Minibinder variants against A-type ATP synthase subunit F

This site on subunit F of the A-type ATP synthase from Thermoprotei posed a mixed chemical problem. Its strands and helices presented hydrophobic side chains, while the neighboring loops carried lysine, arginine and polar backbone groups. A binder had to cover the oily surface while making up for any water it displaced from the polar groups.

Target sequence: MLRRIKKYGVAIIGDENLIIGFRLAGVKKVYEISKGSDEHELVRKYLKEALEDPKIGVIIMHEKYGKHVEDIVSEYKGKNIPIILYVPGIEGPMHPDVKEYYKQYVKKVIGFAVEF

Starting binder, a helical protein of 93 residues: SKKEKAKELIEDIAEEIAENNREKLEEGKLSPDPSEKIKAVNLLYAVGKAIIEKLKDQLTKEEIKEVKEFMIEELKKLKEVIDELIEKAKKNQ

Co-folded model of the target and the binder:
């Protein structure tokens, strides 16, 4: 059974809450922007690292970080891969059921949940 | 071709999601709750839409249709994989 060798993965650049949510959805490659860190410097560093990683095909990034990287993203727009996908943030758990909170969050990002 | 690159990226991300959920099962961290399927499928859908949107101006209408059909097949396959993992998680009770 010949299977194509996987080339690409997903990375996320986010705060703690966003990263927790995407780990639950199955993302392992994470770049966490910690409270108290130099957000501008770290977001730029991590985006450049992710863009240079040939194994990363999609970068999910908290939309609030877009202000730090407009120049990098603009310079990179001529390339098809990796795809940068901005997502809105997740405030800390206001709902005890993290699974239901994440489901509502993903629905918000893509419009409607897909059921099969 | 750009059509084939789009399909390759969709397929690779689907496999990454599946493998990470298999790892969660092996570590005893995969809930038997159907919401695990919803999370995984919705992630692939969001990624697939982003890939198509990024590349749509570089593809013909027929190529876009082909990539969309491929994404639907990948979503169905991922759903089946997660359903199997959830059933295994129920047995590990």
């Amino acid at each position: 059974m010949l299977r194509r060798i996987k080339k690409y993965g997903v990375a996320i650049i986010g705060d703690e809450n966003l990263i927790i949510g995407f780990r639950l959805a199955g993302v392992k490659k994470v770049y966490e922007i910690s409270k108290g860190s130099d957000e501008h410097e770290l977001v730029r560093k991590y985006l450049k690292e992710a863009l240079e990683d040939p194994k990363i095909g999609v970068i999910i990034m908290h939309e609030k970080y877009g202000k730090h990287v407009e120049d990098i993203v603009s310079e990179y727009k001529g390339k098809n891969i990796p795809i940068i996908l901005y997502v809105p943030g997740i405030e800390g758990p206001m709902h005890p059921d993290v699974k239901e909170y994440y489901k509502q969050y993903v629905k918000k990002v893509i419009g409607f949940a897909v059921e099969f | 071709s750009k059509k084939e690159k789009a399909k390759e990226l969709i397929e690779d991300i689907a496999e990454e999601i599946a493998e990470n959920n298999r790892e969660k099962l092996e570590e005893g961290k995969l809930s038997p709750d159907p919401s695990e399927k919803i999370k995984a499928v919705n992630l692939l859908y969001a990624v697939g839409k982003a890939i198509i949107e990024k590349l749509k101006d570089q593809l013909t209408k027929e190529e876009i249709k082909e990539v969309k059909e491929f994404m639907i097949e990948e979503l169905k396959k991922l759903k089946e994989v997660i359903d199997e993992l959830i059933e295994k998680a129920k047995k590990n009770q």

All structures and outcomes here were computed, not measured, and may be mistaken. Each variant was made from the running best, initially the starting binder, and compared with it. Mutations were always in the binder.

Variant 1. Aspartate went in place of Glu8 in helix 1, and tyrosine in place of Lys54 in helix 2. Glu8 had formed salt bridges with target Arg4 and Lys7, and Lys54 had rested against target Ile83. The variant was predicted to bind more weakly and was set aside. It could not be placed reliably on the target, so its contacts were unknown. A shorter acid or a bulky ring might have fitted less well, but their effects could not be separated.

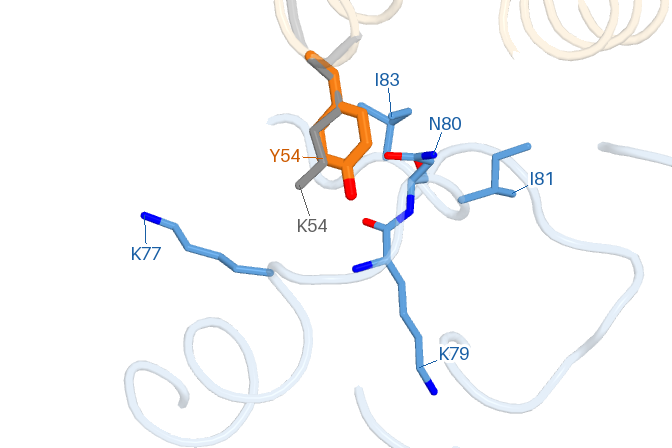
Tyrosine (orange) in place of Lys54 (gray), with the variant overlaid on the earlier pose near target Lys79, Asn80 and Ile83 (blue). Each close-up shows one of several predicted models, with close polar atoms joined by dashes; the text follows the consensus of the predictions, so the two can differ.

Variant 2. Helix 1 received proline in place of Glu23, whose carboxylate had paired with target Lys28. This mutation was predicted to destabilize the complex, and the starting binder remained the running best. No dependable binding geometry emerged. Proline lacks both the charge and the backbone NH used in helical hydrogen bonding, and either loss could have mattered.

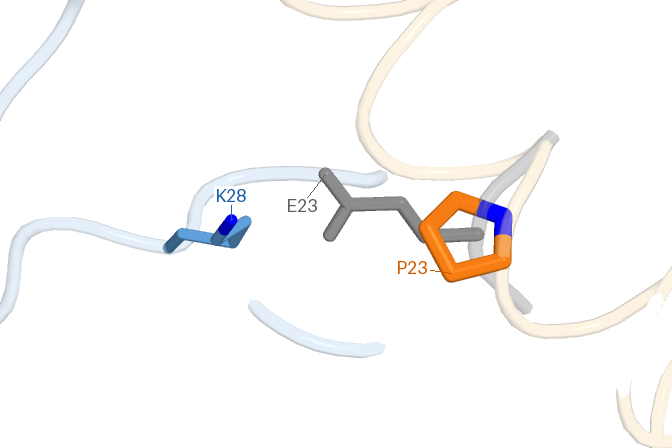
Proline in place of Glu23, overlaid on the earlier pose beside target Lys28.

Variant 3. This variant had asparagine in place of Asp33 in a loop and aspartate in place of Lys39 in helix 2. Asp33 had grazed target Lys99, while Lys39 had lain against target Leu24, Ala25 and Tyr102. The pair was predicted to be helpful, and the variant became the running best. Asn33 had no lasting contact, and Asp39 kept only target Ala25. Elsewhere, binder Lys24 gained a hydrogen bond to the backbone of target Arg23, and binder Leu43 and Ile51 reached target Val27 and Val58, respectively. Removing the long lysine may have let helix 2 settle, although neither mutation was tested alone.

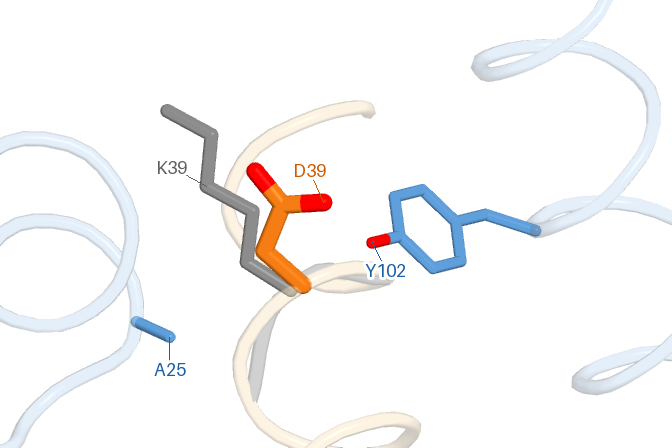
Aspartate in place of Lys39 near target Ala25 and Tyr102, with the earlier binder overlaid on the variant's pose.

Variant 4. Helix 1 took tyrosine in place of Ile13 and leucine in place of Ile17. Ile13 had nestled against target Gly9, Val10 and Val58, whereas Ile17 had only brushed target Ala25 and Gly26. Expected to be a far weaker binder, the variant was dropped. Its position on the target was uncertain. Tyrosine was plausibly too large for the space over the target's strands, though the leucine may have contributed.

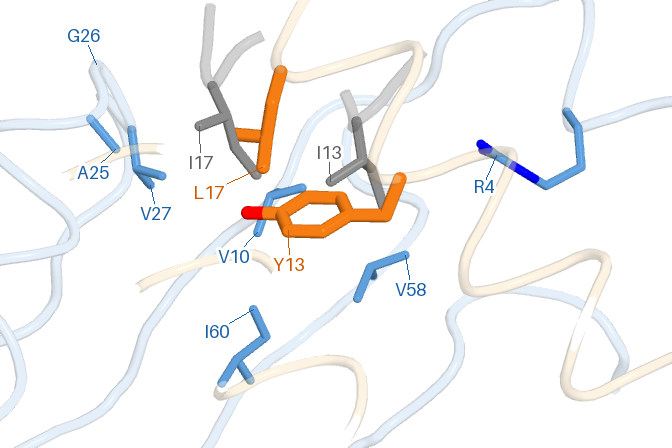
Tyrosine in place of Ile13 and leucine in place of Ile17, with target Val10, Ala25, Gly26 and Val58.

Variant 5. The mutations were methionine in place of Asn42 in helix 2 and phenylalanine in place of Leu75 in helix 3. Neither old residue had a consistent target partner in the running best. Together they were predicted to be harmful and were not kept. Met42 met target Val106 and Ile110, Phe75 met target Phe116, and the binder shifted. The added hydrophobic contact may have come at the expense of the overall fit.

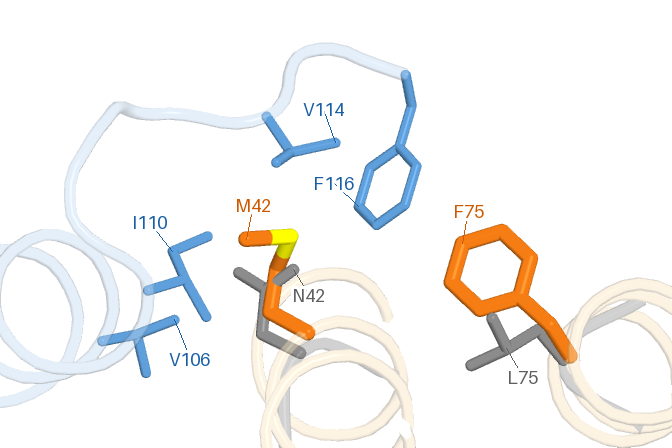
Methionine in place of Asn42 and phenylalanine in place of Leu75 near target Val106, Ile110 and Phe116, with the earlier binder overlaid on the variant's pose.

Variant 6. Methionine was put in place of Asp12 in helix 1, and leucine in place of Lys54. Asp12 had touched target Lys6 and Tyr8 and hydrogen-bonded to the latter's backbone, while Lys54 had leaned on target Ile83. This variant was predicted to bind much more weakly, leaving the running best unchanged. No trustworthy arrangement of the complex was found. Methionine cannot match a carboxylate as a hydrogen-bond acceptor, which offered one explanation, but the leucine could also have been responsible.

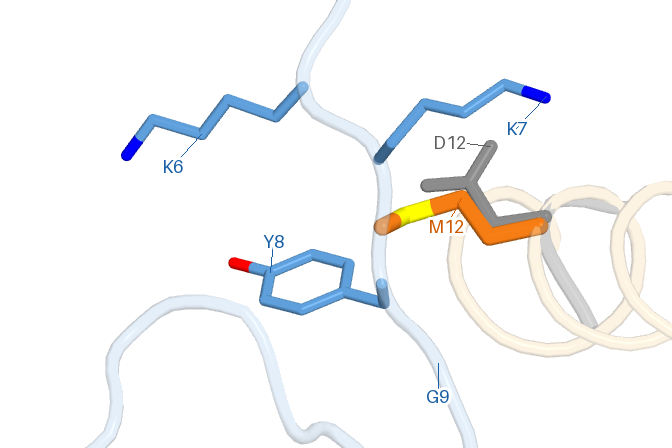
Methionine in place of Asp12, overlaid on the earlier pose beside target Lys6, Lys7 and Tyr8.

Variant 7. The sole mutation was glutamine in place of Glu16, a helix 1 residue that had sat against target Gly9 and hydrogen-bonded to the backbone of target Val10. It was predicted to destabilize the complex severely and was discarded. Gln16 only skimmed target Tyr8 and Gly9, the binder moved, and its Lys24 lost the bond to target Arg23. Since the two side chains are similar in size, the charged carboxylate was probably what anchored this position to the strand.

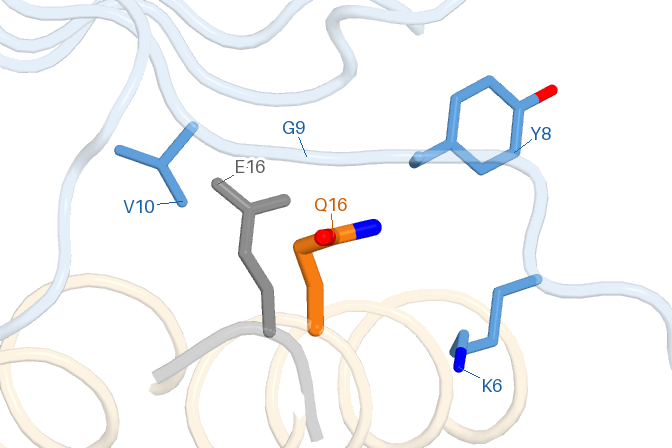
Glutamine in place of Glu16, with target Lys6, Tyr8, Gly9 and Val10.

Variant 8. Helix 2 received alanine in place of Asp39 and isoleucine in place of Ala46. Asp39 had contacted target Ala25, and Ala46 had just reached target Leu85. The variant was predicted to bind more tightly and became the running best. Ala39 fitted against target Leu24, Ala25 and Tyr102, while Ile46 lightly met target Leu85, Val106 and Ile110. Binder Ser31, Ser35 and Glu36 also engaged target Lys99. Both mutations plausibly suited this nonpolar surface, one by removing a charge and the other by filling space, but their shares were unknown.

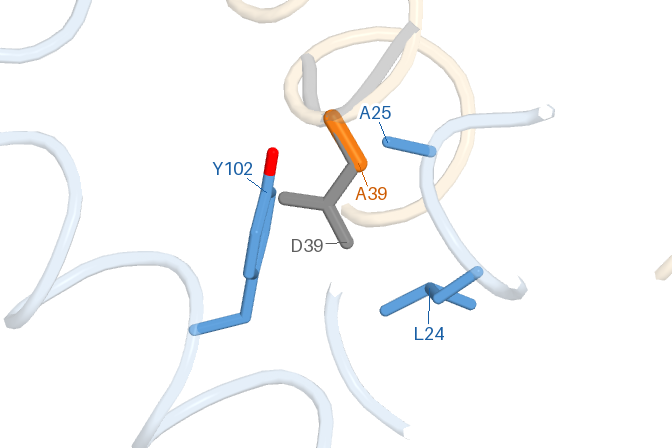
Alanine in place of Asp39 near target Leu24, Ala25 and Tyr102, with the earlier binder overlaid on the variant's pose.

Variant 9. Leucine went in place of Ala40, which had made glancing contact with target Ala25 from helix 2. The mutation was predicted to be very harmful and was not retained. The binder no longer had a well-defined placement. There may have been too little room for leucine, since light contact need not mean empty space.

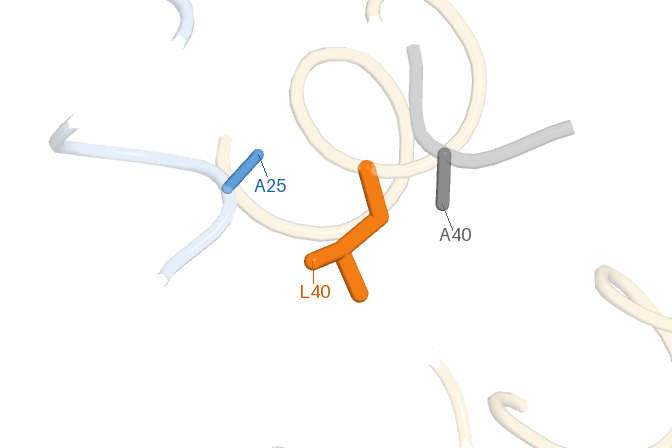
Leucine in place of Ala40, beside target Ala25.

Variant 10. Helix 1 carried methionine in place of Glu8 and tyrosine in place of Asn20. Glu8 had formed a salt bridge with target Arg4, and Asn20 had hydrogen-bonded to the backbone of target Gly26. The result was expected to be a much weaker binder, so the running best stood. Met8 lay against target Arg4 and Tyr8, and Tyr20 bonded to the backbone of target Arg23 instead. Binder Ser31 and Glu36 lost their links to target Lys99. The new contacts apparently could not replace the original polar ones, though neither mutation could be singled out.

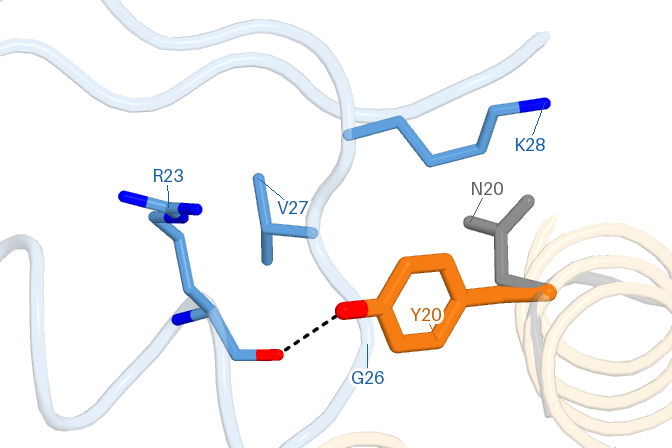
Tyrosine in place of Asn20, with target Arg23, Gly26 and Lys28.

Variant 11. Early in helix 1, glutamate was put in place of Lys5, which had grazed target Tyr8. This was predicted to stabilize the complex and was carried forward. Glu5 rested on target Ile81, although binder Ser31 and Glu36 let go of target Lys99. No new salt bridge appeared, so the charge reversal may have acted at longer range, easing repulsion from the target's basic loops.

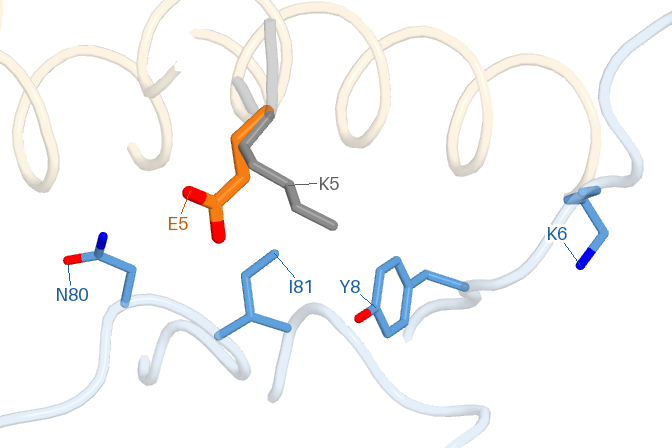
Glutamate in place of Lys5, with target Lys6, Tyr8, Asn80 and Ile81.

Variant 12. This variant had valine in place of Glu36, a helix 2 residue by then in only marginal contact with target Leu24. It was expected to be a stronger binder and took over as the running best. Val36 touched that leucine just as lightly, but binder Ile46 now sat against target Phe22 and Leu85, while contacts with target Ile83 and Val114 were lost elsewhere. The local contacts did not explain the gain, which may have reflected a subtle reseating of the helix.

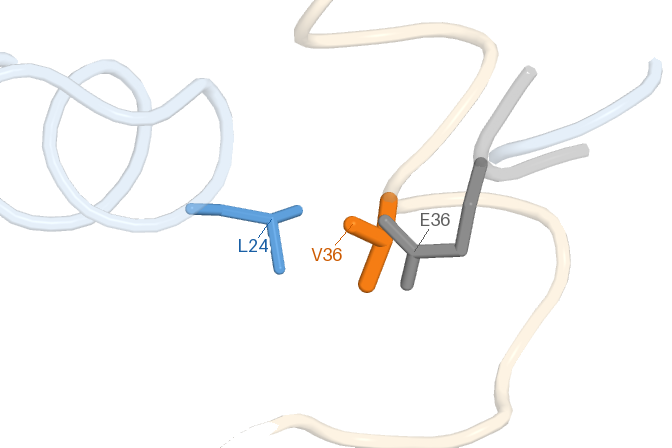
Valine in place of Glu36, beside target Leu24.

Variant 13. Isoleucine went in place of Ala39, whose methyl group had lain against target Leu24 and Ala25. The variant was predicted to bind more weakly and was set aside. Ile39 contacted target Ala25 and Tyr102, but binder Leu43 lost target Val27, and binder Ile46 lost target Phe22. The larger side chain probably propped helix 2 away from the surface, as the original lysine may have done.

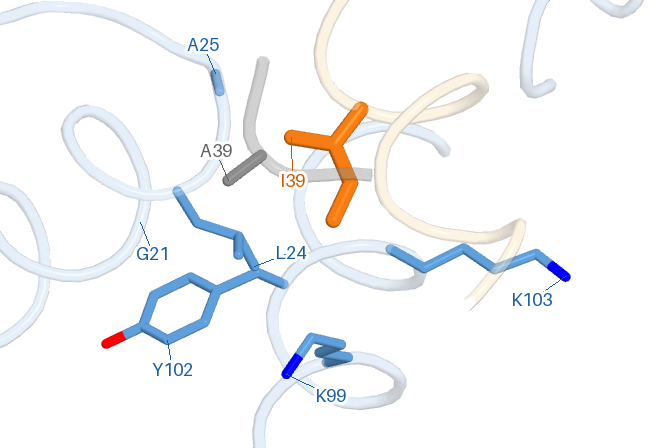
Isoleucine in place of Ala39, with target Leu24, Ala25 and Tyr102.

Variant 14. Histidine was put in place of both Leu9 and Ile13 in helix 1. Leu9 had covered target Tyr8, Gly57, Val58 and Ile81, and Ile13 had covered target Gly9, Val10 and Val58. The pair was predicted to destabilize the complex greatly and was dropped. No reliable structure of the complex resulted. Burying polar rings on this hydrophobic patch was a likely cause.

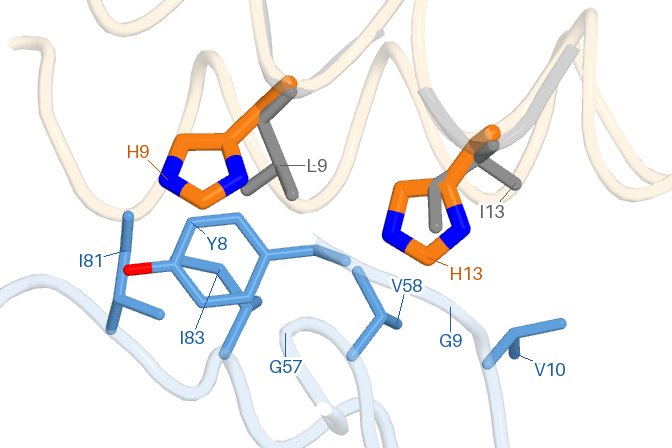
Histidine in place of Leu9 and Ile13, overlaid on the earlier pose near target Tyr8, Val10, Val58 and Ile81.

Variant 15. Helix 2 took glycine in place of Ala39 and isoleucine in place of Lys54. Ala39 had touched target Leu24 and Ala25, while Lys54 had run along target Asn80 and Ile83 and hydrogen-bonded to the backbone of target Lys79. Predicted to bind far more weakly, the variant was not kept. Gly39 made only faint contacts, Ile54 retained just target Ile83, and binder Ile46 lost target Phe22. Glycine's flexibility, the missing methyl group and the lost hydrogen bond were all possible causes.

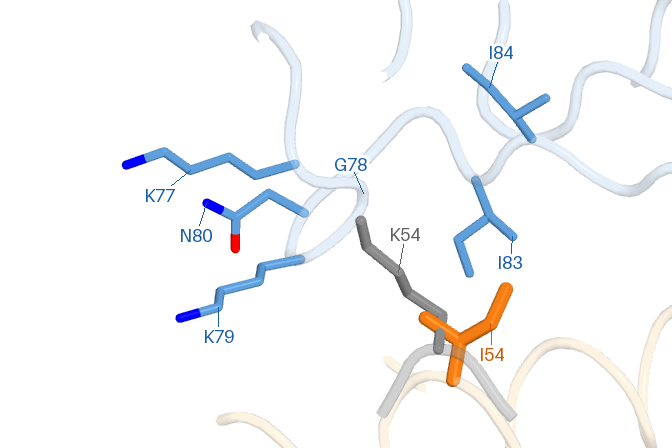
Isoleucine in place of Lys54, with target Lys79, Asn80 and Ile83.

Variant 16. Helix 1 received arginine in place of Glu11, a salt-bridge partner of target Arg4. The mutation was predicted to be harmless but offered no clear gain, so the running best stayed. Arg11 lay against that arginine despite their like charges, and binder Glu15 formed a new salt bridge to it. The neighboring acid may thus have compensated.

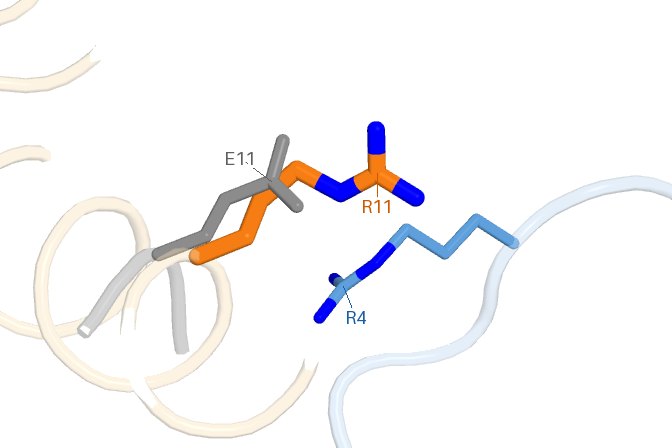
Arginine in place of Glu11, beside target Arg4.

Variant 17. The mutations were aspartate in place of Glu16 and arginine in place of Lys37. Glu16 had contacted target Gly9, paired with target Lys6 and bonded to the backbone of target Val10, whereas Lys37 in helix 2 had no regular partner. Predicted binding was essentially unchanged, and neither was adopted. Asp16 lost the salt bridge but kept the backbone bond, and Arg37 brushed target Phe116. Set beside variant 7, this suggested that the carboxylate mattered more than side-chain length.

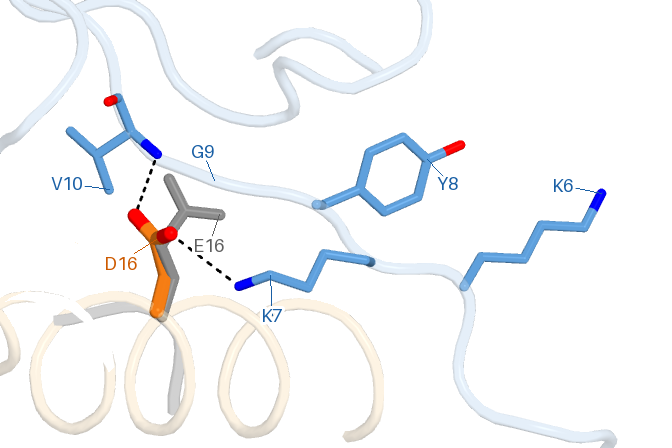
Aspartate in place of Glu16, with target Lys6, Gly9 and Val10.

Variant 18. Helix 2 carried phenylalanine in place of Val36 and leucine in place of Asn42. Val36 had lightly touched target Leu24, and Asn42 had skimmed target Tyr102 and Val106. The variant was expected to be a weaker binder and was discarded. Phe36 made fuller contact with target Leu24, and Leu42 met target Tyr102, Val106, Val114 and Phe116. These contacts did not explain the outcome, though it echoed variant 5, which also made position 42 hydrophobic.

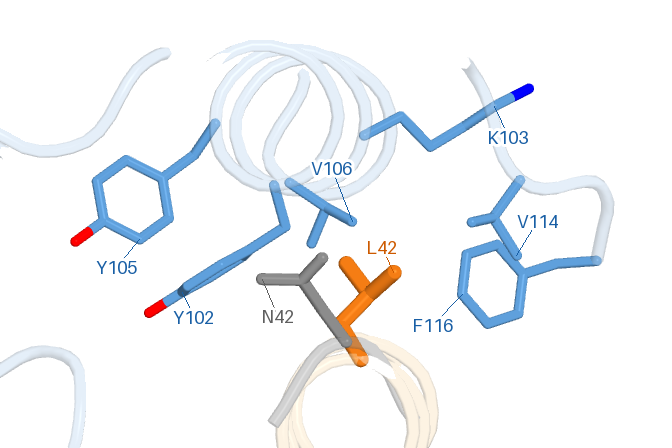
Leucine in place of Asn42, with target Tyr102, Val106, Val114 and Phe116.

The best design overall was variant 12, predicted to bind far more tightly than the starting binder. It carried glutamate in place of Lys5, asparagine in place of Asp33, valine in place of Glu36, alanine in place of Lys39 and isoleucine in place of Ala46.

Final sequence: SKKEEAKELIEDIAEEIAENNREKLEEGKLSPNPSVKIAAVNLLYIVGKAIIEKLKDQLTKEEIKEVKEFMIEELKKLKEVIDELIEKAKKNQ

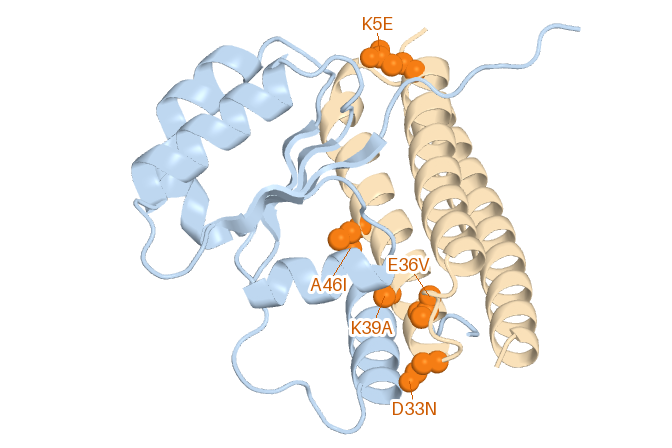
The whole final complex, with the target pale blue, the binder pale orange and the side chains that differ from the start as orange spheres.

For this target, the predictions favored an aliphatic core bordered by polar anchors. Binder Leu9 and Ile13 covered the patch around target Val58, while binder Leu43, Ile46, Val47, Ala50 and Ile51 spanned target Phe22, Val27, Val58, Ile83 and Leu85. Among the binder's anchors, a carboxylate at position 16, facing the backbone of target Val10, had the clearest support. Binder Asp12, Asn20 and Lys54 also bonded to target backbone and appeared worth keeping, although each was changed only alongside another mutation. Near the basic loops, glutamate was favored over lysine at binder position 5, while position 11 tolerated either charge. On helix 2, the preferred design had valine at position 36 and alanine at 39 and 40.

The predictions argued against bulk at binder positions 39 and 40, a neutral amide at 16 and proline at 23. With the lesser certainty of paired mutations, they also disfavored polar rings at 9 and 13, glycine at 39, replacing Glu8, and large hydrophobic side chains at 42, even where these added contact with the target.